Scientist: The target is dTDP-4-dehydrorhamnose reductase from Bacillales, or possibly one domain of it: MMKKLLILGASGLVGKALVKECKDSFDVYGTYATRPIDLPQEKQFQLEISDVDQMKDMVKTIRPDAIISCLRGEFDQQLEFHRELAKEMQHTESTLYYFSTANVFDGDFTKHHTEEDSPIAESPYGKFKKECENLLRELLQERAVTIRIPQIWGKNSPRLDQIKSGIVGGSIDVYSNLECNHLTDELLAKQLTYIILHHLKGVFHLGAVDMMTQSQFVEELVGNLTNKDVTFHDCLLEDKPETFHFGLKSIRKDLPECLVKTNRALIRDLV

The starting design is an 81-residue minibinder: MLRFFEGKFEELVKEYRKIKKVRRVLKFMKKSSGSGSGKSSKLYEALEKLLREIKERYDELMEFLYENGVFHVDKYLEKLE

Here is the predicted structure of the unmutated complex.
Amino acid sequence: MMKKLLILGASGLVGKALVKECKDSFDVYGTYATRPIDLPQEKQFQLEISDVDQMKDMVKTIRPDAIISCLRGEFDQQLEFHRELAKEMQHTESTLYYFSTANVFDGDFTKHHTEEDSPIAESPYGKFKKECENLLRELLQERAVTIRIPQIWGKNSPRLDQIKSGIVGGSIDVYSNLECNHLTDELLAKQLTYIILHHLKGVFHLGAVDMMTQSQFVEELVGNLTNKDVTFHDCLLEDKPETFHFGLKSIRKDLPECLVKTNRALIRDLV
Amino acid sequence: MLRFFEGKFEELVKEYRKIKKVRRVLKFMKKSSGSGSGKSSKLYEALEKLLREIKERYDELMEFLYENGVFHVDKYLEKLE
């Protein structure tokens, strides 16, 4: 019997990639808010984040071995949903994989942060994610795995569509003082599948192993997408001269070498 | 902020203003009626549901902007007050 995996919010970019990747390794179940997902009808469920009772019924009925949360929505409702999910999971042996963000460090742009650094969130978004990380770890301890991700790209993603529209228009604005790393939806799905299959725990910073400025990444991506001359308008984030370090640096060595890529390798994967 | 995100920020400002308006109406309803309200609980509940829907869109825009390097959105909003 394959282990059961429940993906909450499976209709988004990351959720779809996870459904596609995990089908070969898990008995996959998924939820959606508005649009059905690419799973058999008996393996998918409509779920609003406000419907905590339905969520609890699903956990009791499915009895998943692992749950991935790809949920979006109103921050206070997400906090309540995840609190109630964790309480229900206290009666199980399940592990929760929670997607967090580089923004848990958006109170300190002086360096790229590692998994050992304590979050320093300043924005309401970063604070919300940090709060959810803490709440899940408090309730589930080692069975709450935190997956911090950078900007996620996909071949069919709005982020890539934006770039293609800029190519058609002949010009693209870029930031020369924002340094970060990136990740694709497909590589993320493979990395998380590995993490789940090997029961790896703790906090993960997922993303390319190297850093590029946003302008370098976009200009190289465009150069691989087209031979057309495109004008790049160089902007400074917040109109400030200093570099903003927004990358997720990793000190972990758990992932096999085939799942560890540079930003340039990711650019080639997106073309 | 990059021009692409200016439209999203303008949308965020509109949702922010809606949130403030609905909150003022809810506060006025409580103040005018006192505790326990003389107004229909169905109207109050409908306004709270509307506020939650507006806040959902607001948070979606907030998440999008912060993920894409439009940091300190809250500070930009404070300047509009």
């Amino acid at each position: 019997m394959m282990k059961k995996l429940l993906i909450l919010g499976a209709s988004g970019l990351v959720g779809k990639a996870l459904v596609k990747e995990c089908k070969d390794s898990f008995d996959v179940y998924g939820t959606y808010a508005t649009r059905p997902i690419d799973l058999p009808q008996e393996k998918q469920f409509q779920l609003e984040i406000s419907d905590v009772d339905q969520m609890k019924d699903m956990v009791k009925t499915i009895r998943p071995d692992a749950i991935i949360s790809c949920l979006r929505g109103e921050f206070d409702q997400q906090l309540e949903f995840h609190r109630e999910l964790a309480k229900e999971m206290q009666h199980t042996e399940s592990t929760l994989y929670y997607f967090s963000t580089a923004n848990v460090f958006d109170g300190d742009f002086t360096k790229h942060h590692t998994e050992e650094d304590s979050p320093i969130a300043e924005s309401p978004y970063g604070k919300f994610k940090k709060e959810c990380e803490n709440l899940l770890r408090e309730l589930l301890q080692e069975r709450a795995v935190t997956i911090r991700i950078p900007q996620i790209w996909g071949k069919n993603s709005p982020r890539l569509d934006q770039i293609k529209s800029g190519i058609v228009g002949g010009s693209i604005d870029v930031y020369s003082n924002l340094e970060c790393n990136h990740l694709t939806d497909e590589l993320l799905a493979k990395q998380l599948t590995y993490i789940i299959l090997h029961h790896l725990k703790g906090v993960f910073h997922l993303g390319a192993v190297d850093m590029m400025t946003q302008s370098q990444f976009v200009e190289e991506l465009v150069g691989n997408l087209t031979n057309k001359d495109v004008t790049f308008h160089d902007c400074l984030l917040e109109d400030k001269p200093e570099t903003f370090h927004f990358g997720l640096k990793s000190i972990r060595k758990d992932l096999p070498e085939c799942l560890v890529k540079t930003n340039r390798a990711l650019i080639r994967d997106l073309v | 902020m990059l021009r692409f995100f200016e439209g999203k920020f303008e949308e965020l400002v509109k949702e922010y203003r809606k949130i403030k308006k609905v909150r003022r109406v809810l506060k006025f309803m409580k103040k005018s009626s006192g505790s326990g309200s003389g107004k229909s609980s169905k109207l109050y509940e409908a306004l709270e549901k509307l506020l939650r829907e507006i806040k959902e869109r607001y948070d979606e825009l907030m998440e999008f902007l912060y993920e894409n390097g439009v940091f300190h959105v809250d500070k930009y909003l404070e300047k509009l007050e």

Where do they meet?

Colleague: The binder's N-terminus lies against the target's D173 to Y175 strand and Q162. Its second helix runs past the target's R72 to Q77, N103, S123 to Y125, Q151 and R159, and the following loop reaches F109 and F246. Nothing here is measured: structures and outcomes alike come from a prediction model.

Scientist: What does Y66L/E67Q do in the second helix?

Colleague: It is predicted to weaken binding sharply. Y66 lies against the target's S123 to Y125, its backbone hydrogen-bonded to N103, while E67 bonds to Y125 and, through its backbone, Q151. The mutant cannot be placed reliably, so neither substitution can be singled out.

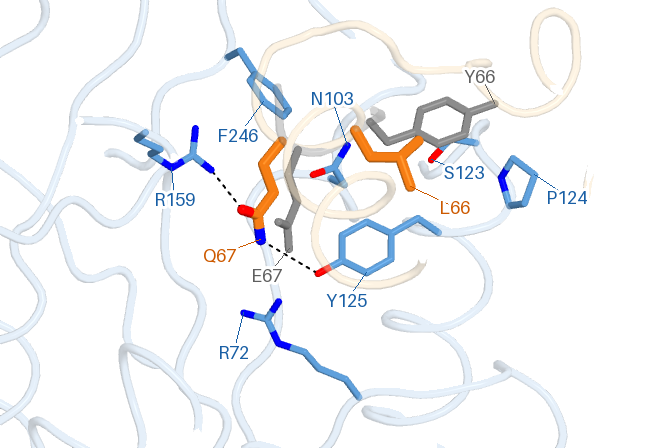
Y66L/E67Q near the target's N103, P124 and Y125, with old side chains gray, new ones orange and target residues blue. The close-ups each come from a single predicted structure, whose polar contacts are dashed; the text counts only contacts that most of the models share.

Scientist: And R3M, at the start of the first helix?

Colleague: It is far less likely to bind, by the model. R3 makes a salt bridge and a backbone hydrogen bond with the target's D173. Methionine yields no dependable pose, probably because it removes the charge pairing that holds this end down.

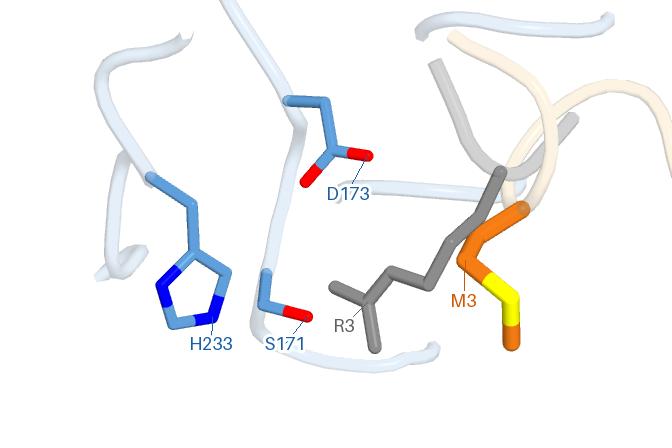
R3M beside the target's S171, D173 and H233.

Scientist: How about M1A/E56Q?

Colleague: That pair is predicted to impair binding. Position 1 still only grazes the target's Y175, and position 56 still rests on G73. Elsewhere, binder L2 loses the target's D173 and C235, and binder R52 loses Q77. The substituted residues' own contacts don't explain this.

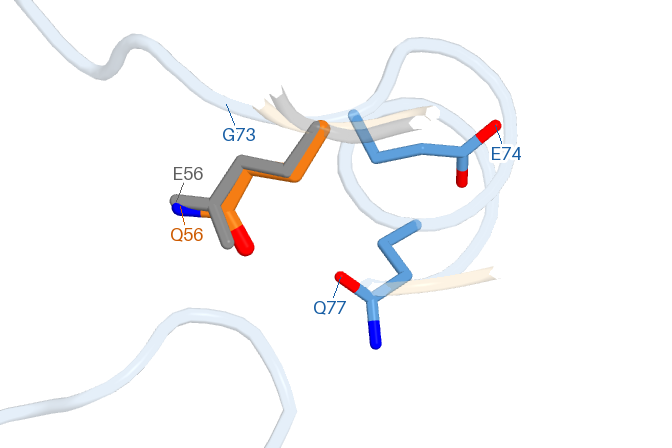
E56Q beside the target's G73, E74 and Q77.

Scientist: What happens with L2H/K55V?

Colleague: Predicted binding weakens. L2 nestles against the target's D173, V174, Y175 and C235, with a backbone hydrogen bond to Y175, whereas histidine only brushes D173 and Y175. Valine gives up K55's salt bridge to the target's E74. The binder shifts, and R3 loses its bonds to D173. Either substitution could be responsible, and the starting design stays.

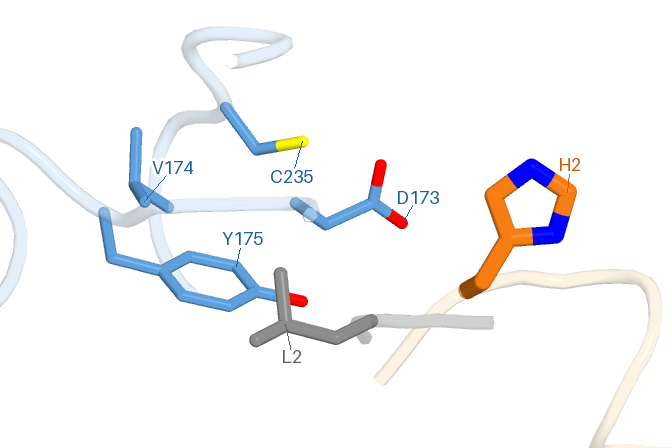
L2H beside the target's D173 to Y175 and C235.

Scientist: And F4Q/S32A, both in the first helix?

Colleague: This mutant is predicted to strengthen binding and becomes the best design so far. F4 simply rests on the target's Q162. Glutamine keeps that contact, bonds to the backbone of D173, and bonds through its own backbone to Q162. An amide plausibly suits this polar edge better than a phenyl ring. Position 32 stays clear of the target, though its share isn't isolated.

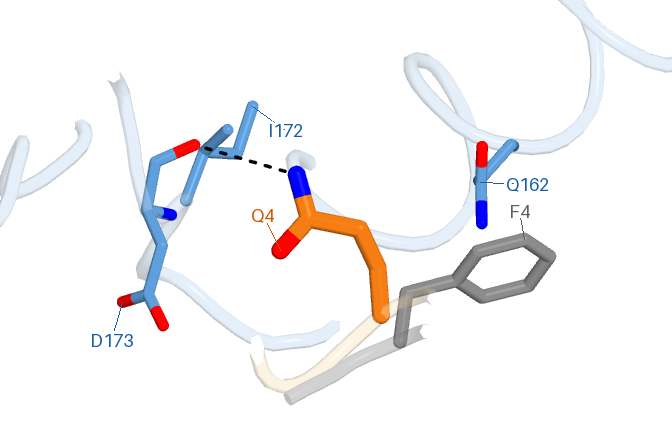
F4Q beside the target's Q162, I172 and D173.

Scientist: What does E67Q do by itself on that design?

Colleague: It is predicted to improve binding, so it is carried forward. Glutamine keeps glutamate's packing and hydrogen bond with the target's Y125, and the backbone bond to Q151. The contacts don't explain the gain, though the spot may prefer a neutral group. This also points to Y66L as the trouble in the first mutant, although the background differs.

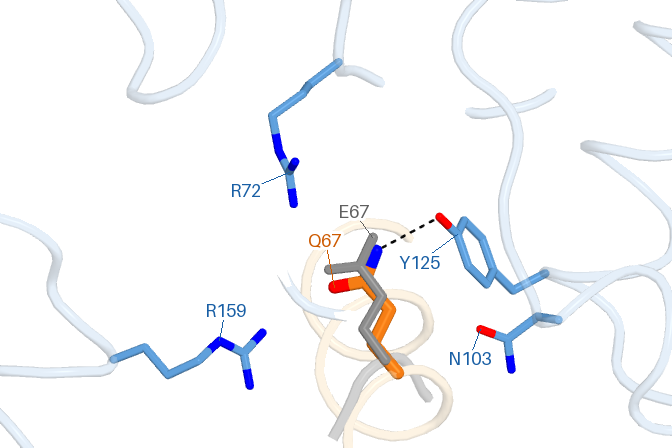
E67Q among the target's R72, N103, Y125 and R159.

Scientist: What about L2Y in the N-terminal loop?

Colleague: By the model, it is less likely to bind than the best design so far. Tyrosine touches the target's Y175 and L237, but gives up leucine's contacts with D173, V174 and C235 and the backbone bond to Y175. Binder R3 also loses its backbone bond to D173, and Q4 its packing on Q162. The ring seems too bulky to sit where leucine does.

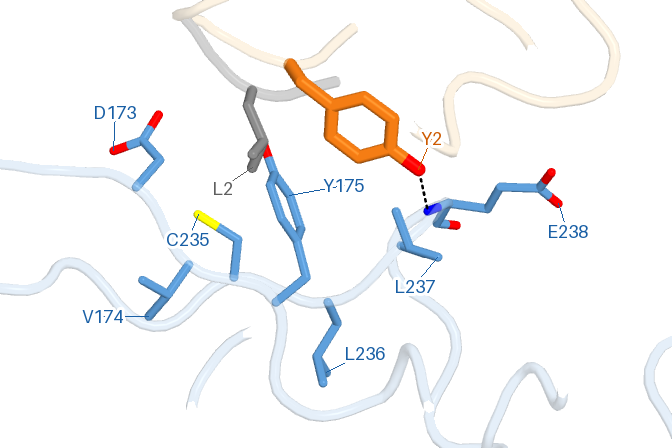
L2Y beside the target's D173 to Y175 and C235 to E238.

Scientist: And L2I/F5T?

Colleague: Predicted binding weakens greatly. No reliable pose emerges to replace L2's fit against the strand or F5's light contact with the target's Q162 and Y175. Isoleucine branches closer to the backbone than leucine, which might spoil the fit, but threonine could also unsettle the first helix.

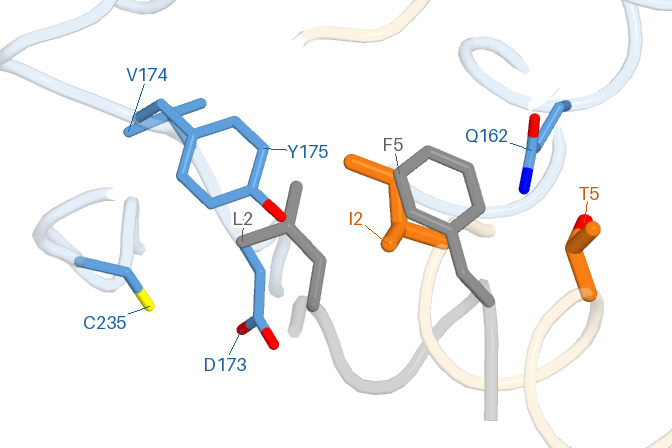
L2I/F5T, laid onto the earlier design's pose, near the target's Q162, D173 to Y175 and C235.

Scientist: How does L2F/E63Q fare?

Colleague: It is predicted to impair binding severely. Phenylalanine finds no lasting contact, and binder R3 comes away from the target's D173. Q63 trades glutamate's salt bridge with the target's R72 for a hydrogen bond to Y125 and packing on F75. The trouble at position 2 echoes L2Y, but the lost salt bridge may matter too.

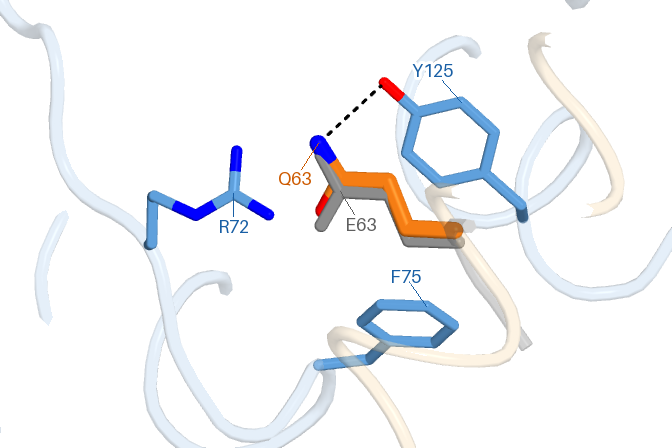
E63Q beside the target's R72, F75 and Y125.

Scientist: And E48L/Y66N, in the second helix?

Colleague: The model makes it more likely to bind, and it is now the best design so far. N66 gives up the target's P124 but keeps S123, Y125 and the backbone bond to N103, and adds a hydrogen bond to Y125's backbone. Binder N68 gains a bond to the target's Q151, while binder F71 moves from L237 to D106 and binder H72 picks up E122. A small amide may let this end settle closer. Position 48 has no lasting target contact, but leucine could help the helix, so the credit stays with the pair.

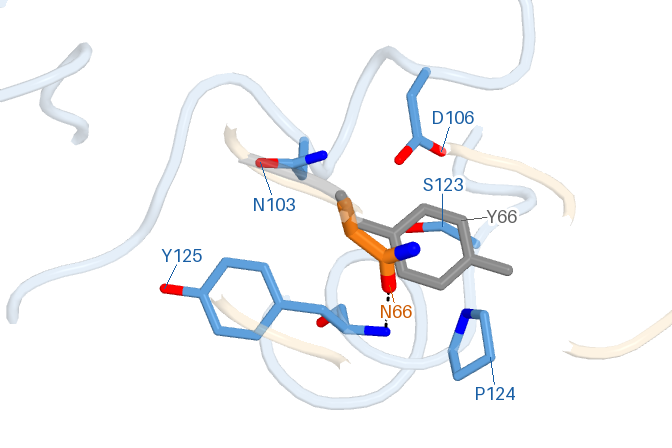
Y66N beside the target's N103, D106 and S123 to Y125.

Scientist: What about K8M/D59E?

Colleague: It is predicted to weaken binding. Position 8 stays off the target. Like D59, E59 packs on the target's F75 and bonds to its backbone, but it stops packing on E74 while remaining near that negative charge. A new salt bridge from binder K55 to the target's D76 doesn't compensate. The longer acid may fit less well, though K8M could contribute.

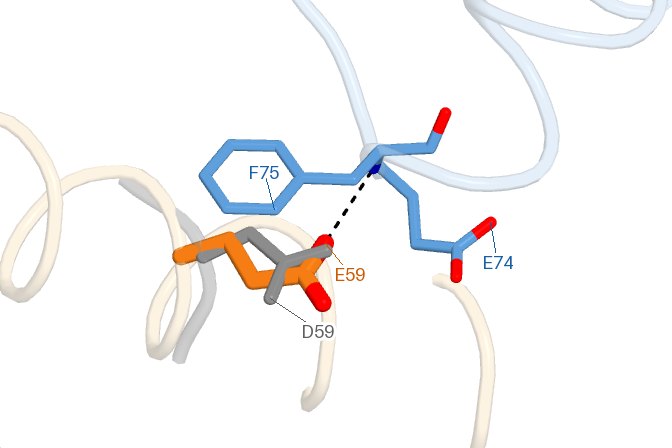
D59E beside the target's E74 and F75.

Scientist: And F5N/E15H?

Colleague: Predicted binding is about the same, so neither is kept. Asparagine still skims the target's Q162 and loses only a faint contact with Y175, while position 15 stays off the interface. The ring at position 5 seems dispensable, which shifts suspicion in L2I/F5T toward isoleucine.

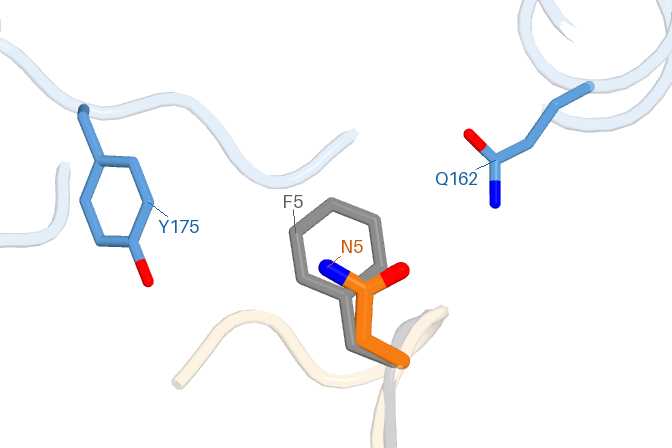
F5N near the target's Q162 and Y175.

Scientist: What does K55R/N66E do?

Colleague: It is less likely to bind, by the model. Arginine preserves the salt bridge to the target's E74. Glutamate loses asparagine's contact with S123 and its bond to Y125's backbone, and puts a negative charge near the target's D106. Binder N68 and H72 also lose their bonds to Q151 and E238, respectively. Repulsion at position 66 is a reasonable explanation, though it isn't isolated.

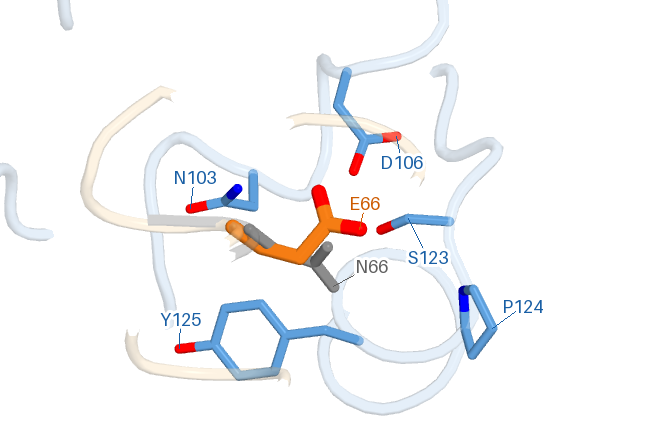
N66E beside the target's N103, D106 and S123 to Y125.

Scientist: And F64T/N68T?

Colleague: This pair is predicted to weaken binding greatly. N68 hydrogen-bonds to the target's Q151 and R159, which threonine merely grazes. T64 gains packing and a backbone bond with R159, but the binder shifts, and L2 loses much of its hold on the target strand. F64 has no lasting target contact, so it may support the binder's own fold.

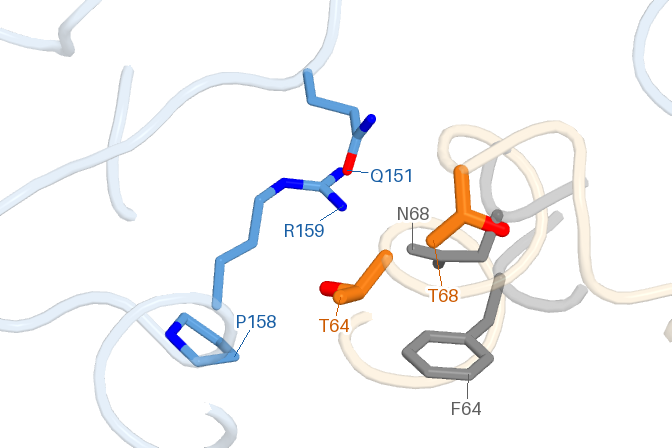
F64T/N68T beside the target's Q151, P158 and R159.

Scientist: How about K55R/Q67E?

Colleague: The model predicts much weaker binding. Both positions keep their contacts, with the target's E74 and with Y125 and Q151 respectively. Binder Q4 loses its bond to D173's backbone, which hardly explains so large a drop. The direction agrees with the earlier preference for glutamine at 67, but K55R never appears alone and may share the blame.

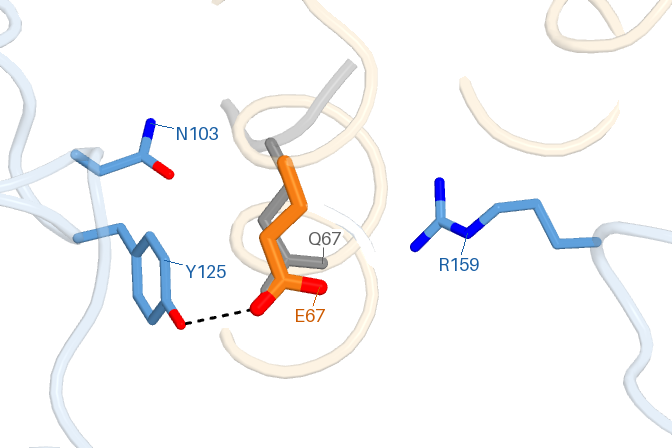
Q67E beside the target's N103, Y125 and R159.

Scientist: Which design comes out best overall?

Colleague: The one carrying F4Q/S32A/E48L/Y66N/E67Q, which has a confidently modelled interface and is predicted to bind far better than the start: MLRQFEGKFEELVKEYRKIKKVRRVLKFMKKASGSGSGKSSKLYEALLKLLREIKERYDELMEFLNQNGVFHVDKYLEKLE

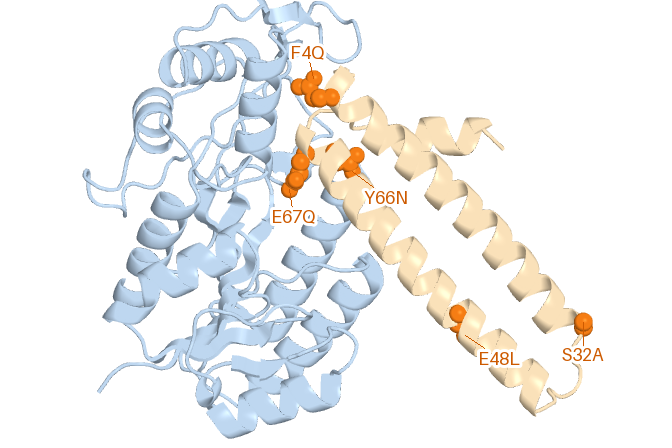
The final complex, with the target pale blue, the binder pale orange and side chains that differ from the start as orange spheres.

Scientist: So what does this target want from a binder?

Colleague: At the target's D173 to Y175 strand, the predictions favor leucine at binder position 2, arginine at 3 to pair with D173, and glutamine at 4 for hydrogen bonding.

Along the second helix, they favor keeping K55 against the target's E74, the short acid D59 at F75, and E63 against R72, though these change only in pairs. Neutral amides suit the helix's end: N66 and Q67 at the target's Y125, and N68 at Q151 and R159. Binder F71, never varied, adds aromatic packing on the target's F109 and F246.

The clearest things to avoid are a bulky ring at position 2, losing the positive charge at 3, and a negative charge at 67. On paired evidence, the predictions also disfavor histidine or isoleucine at 2, leucine or glutamate at 66, and threonines at 64 and 68.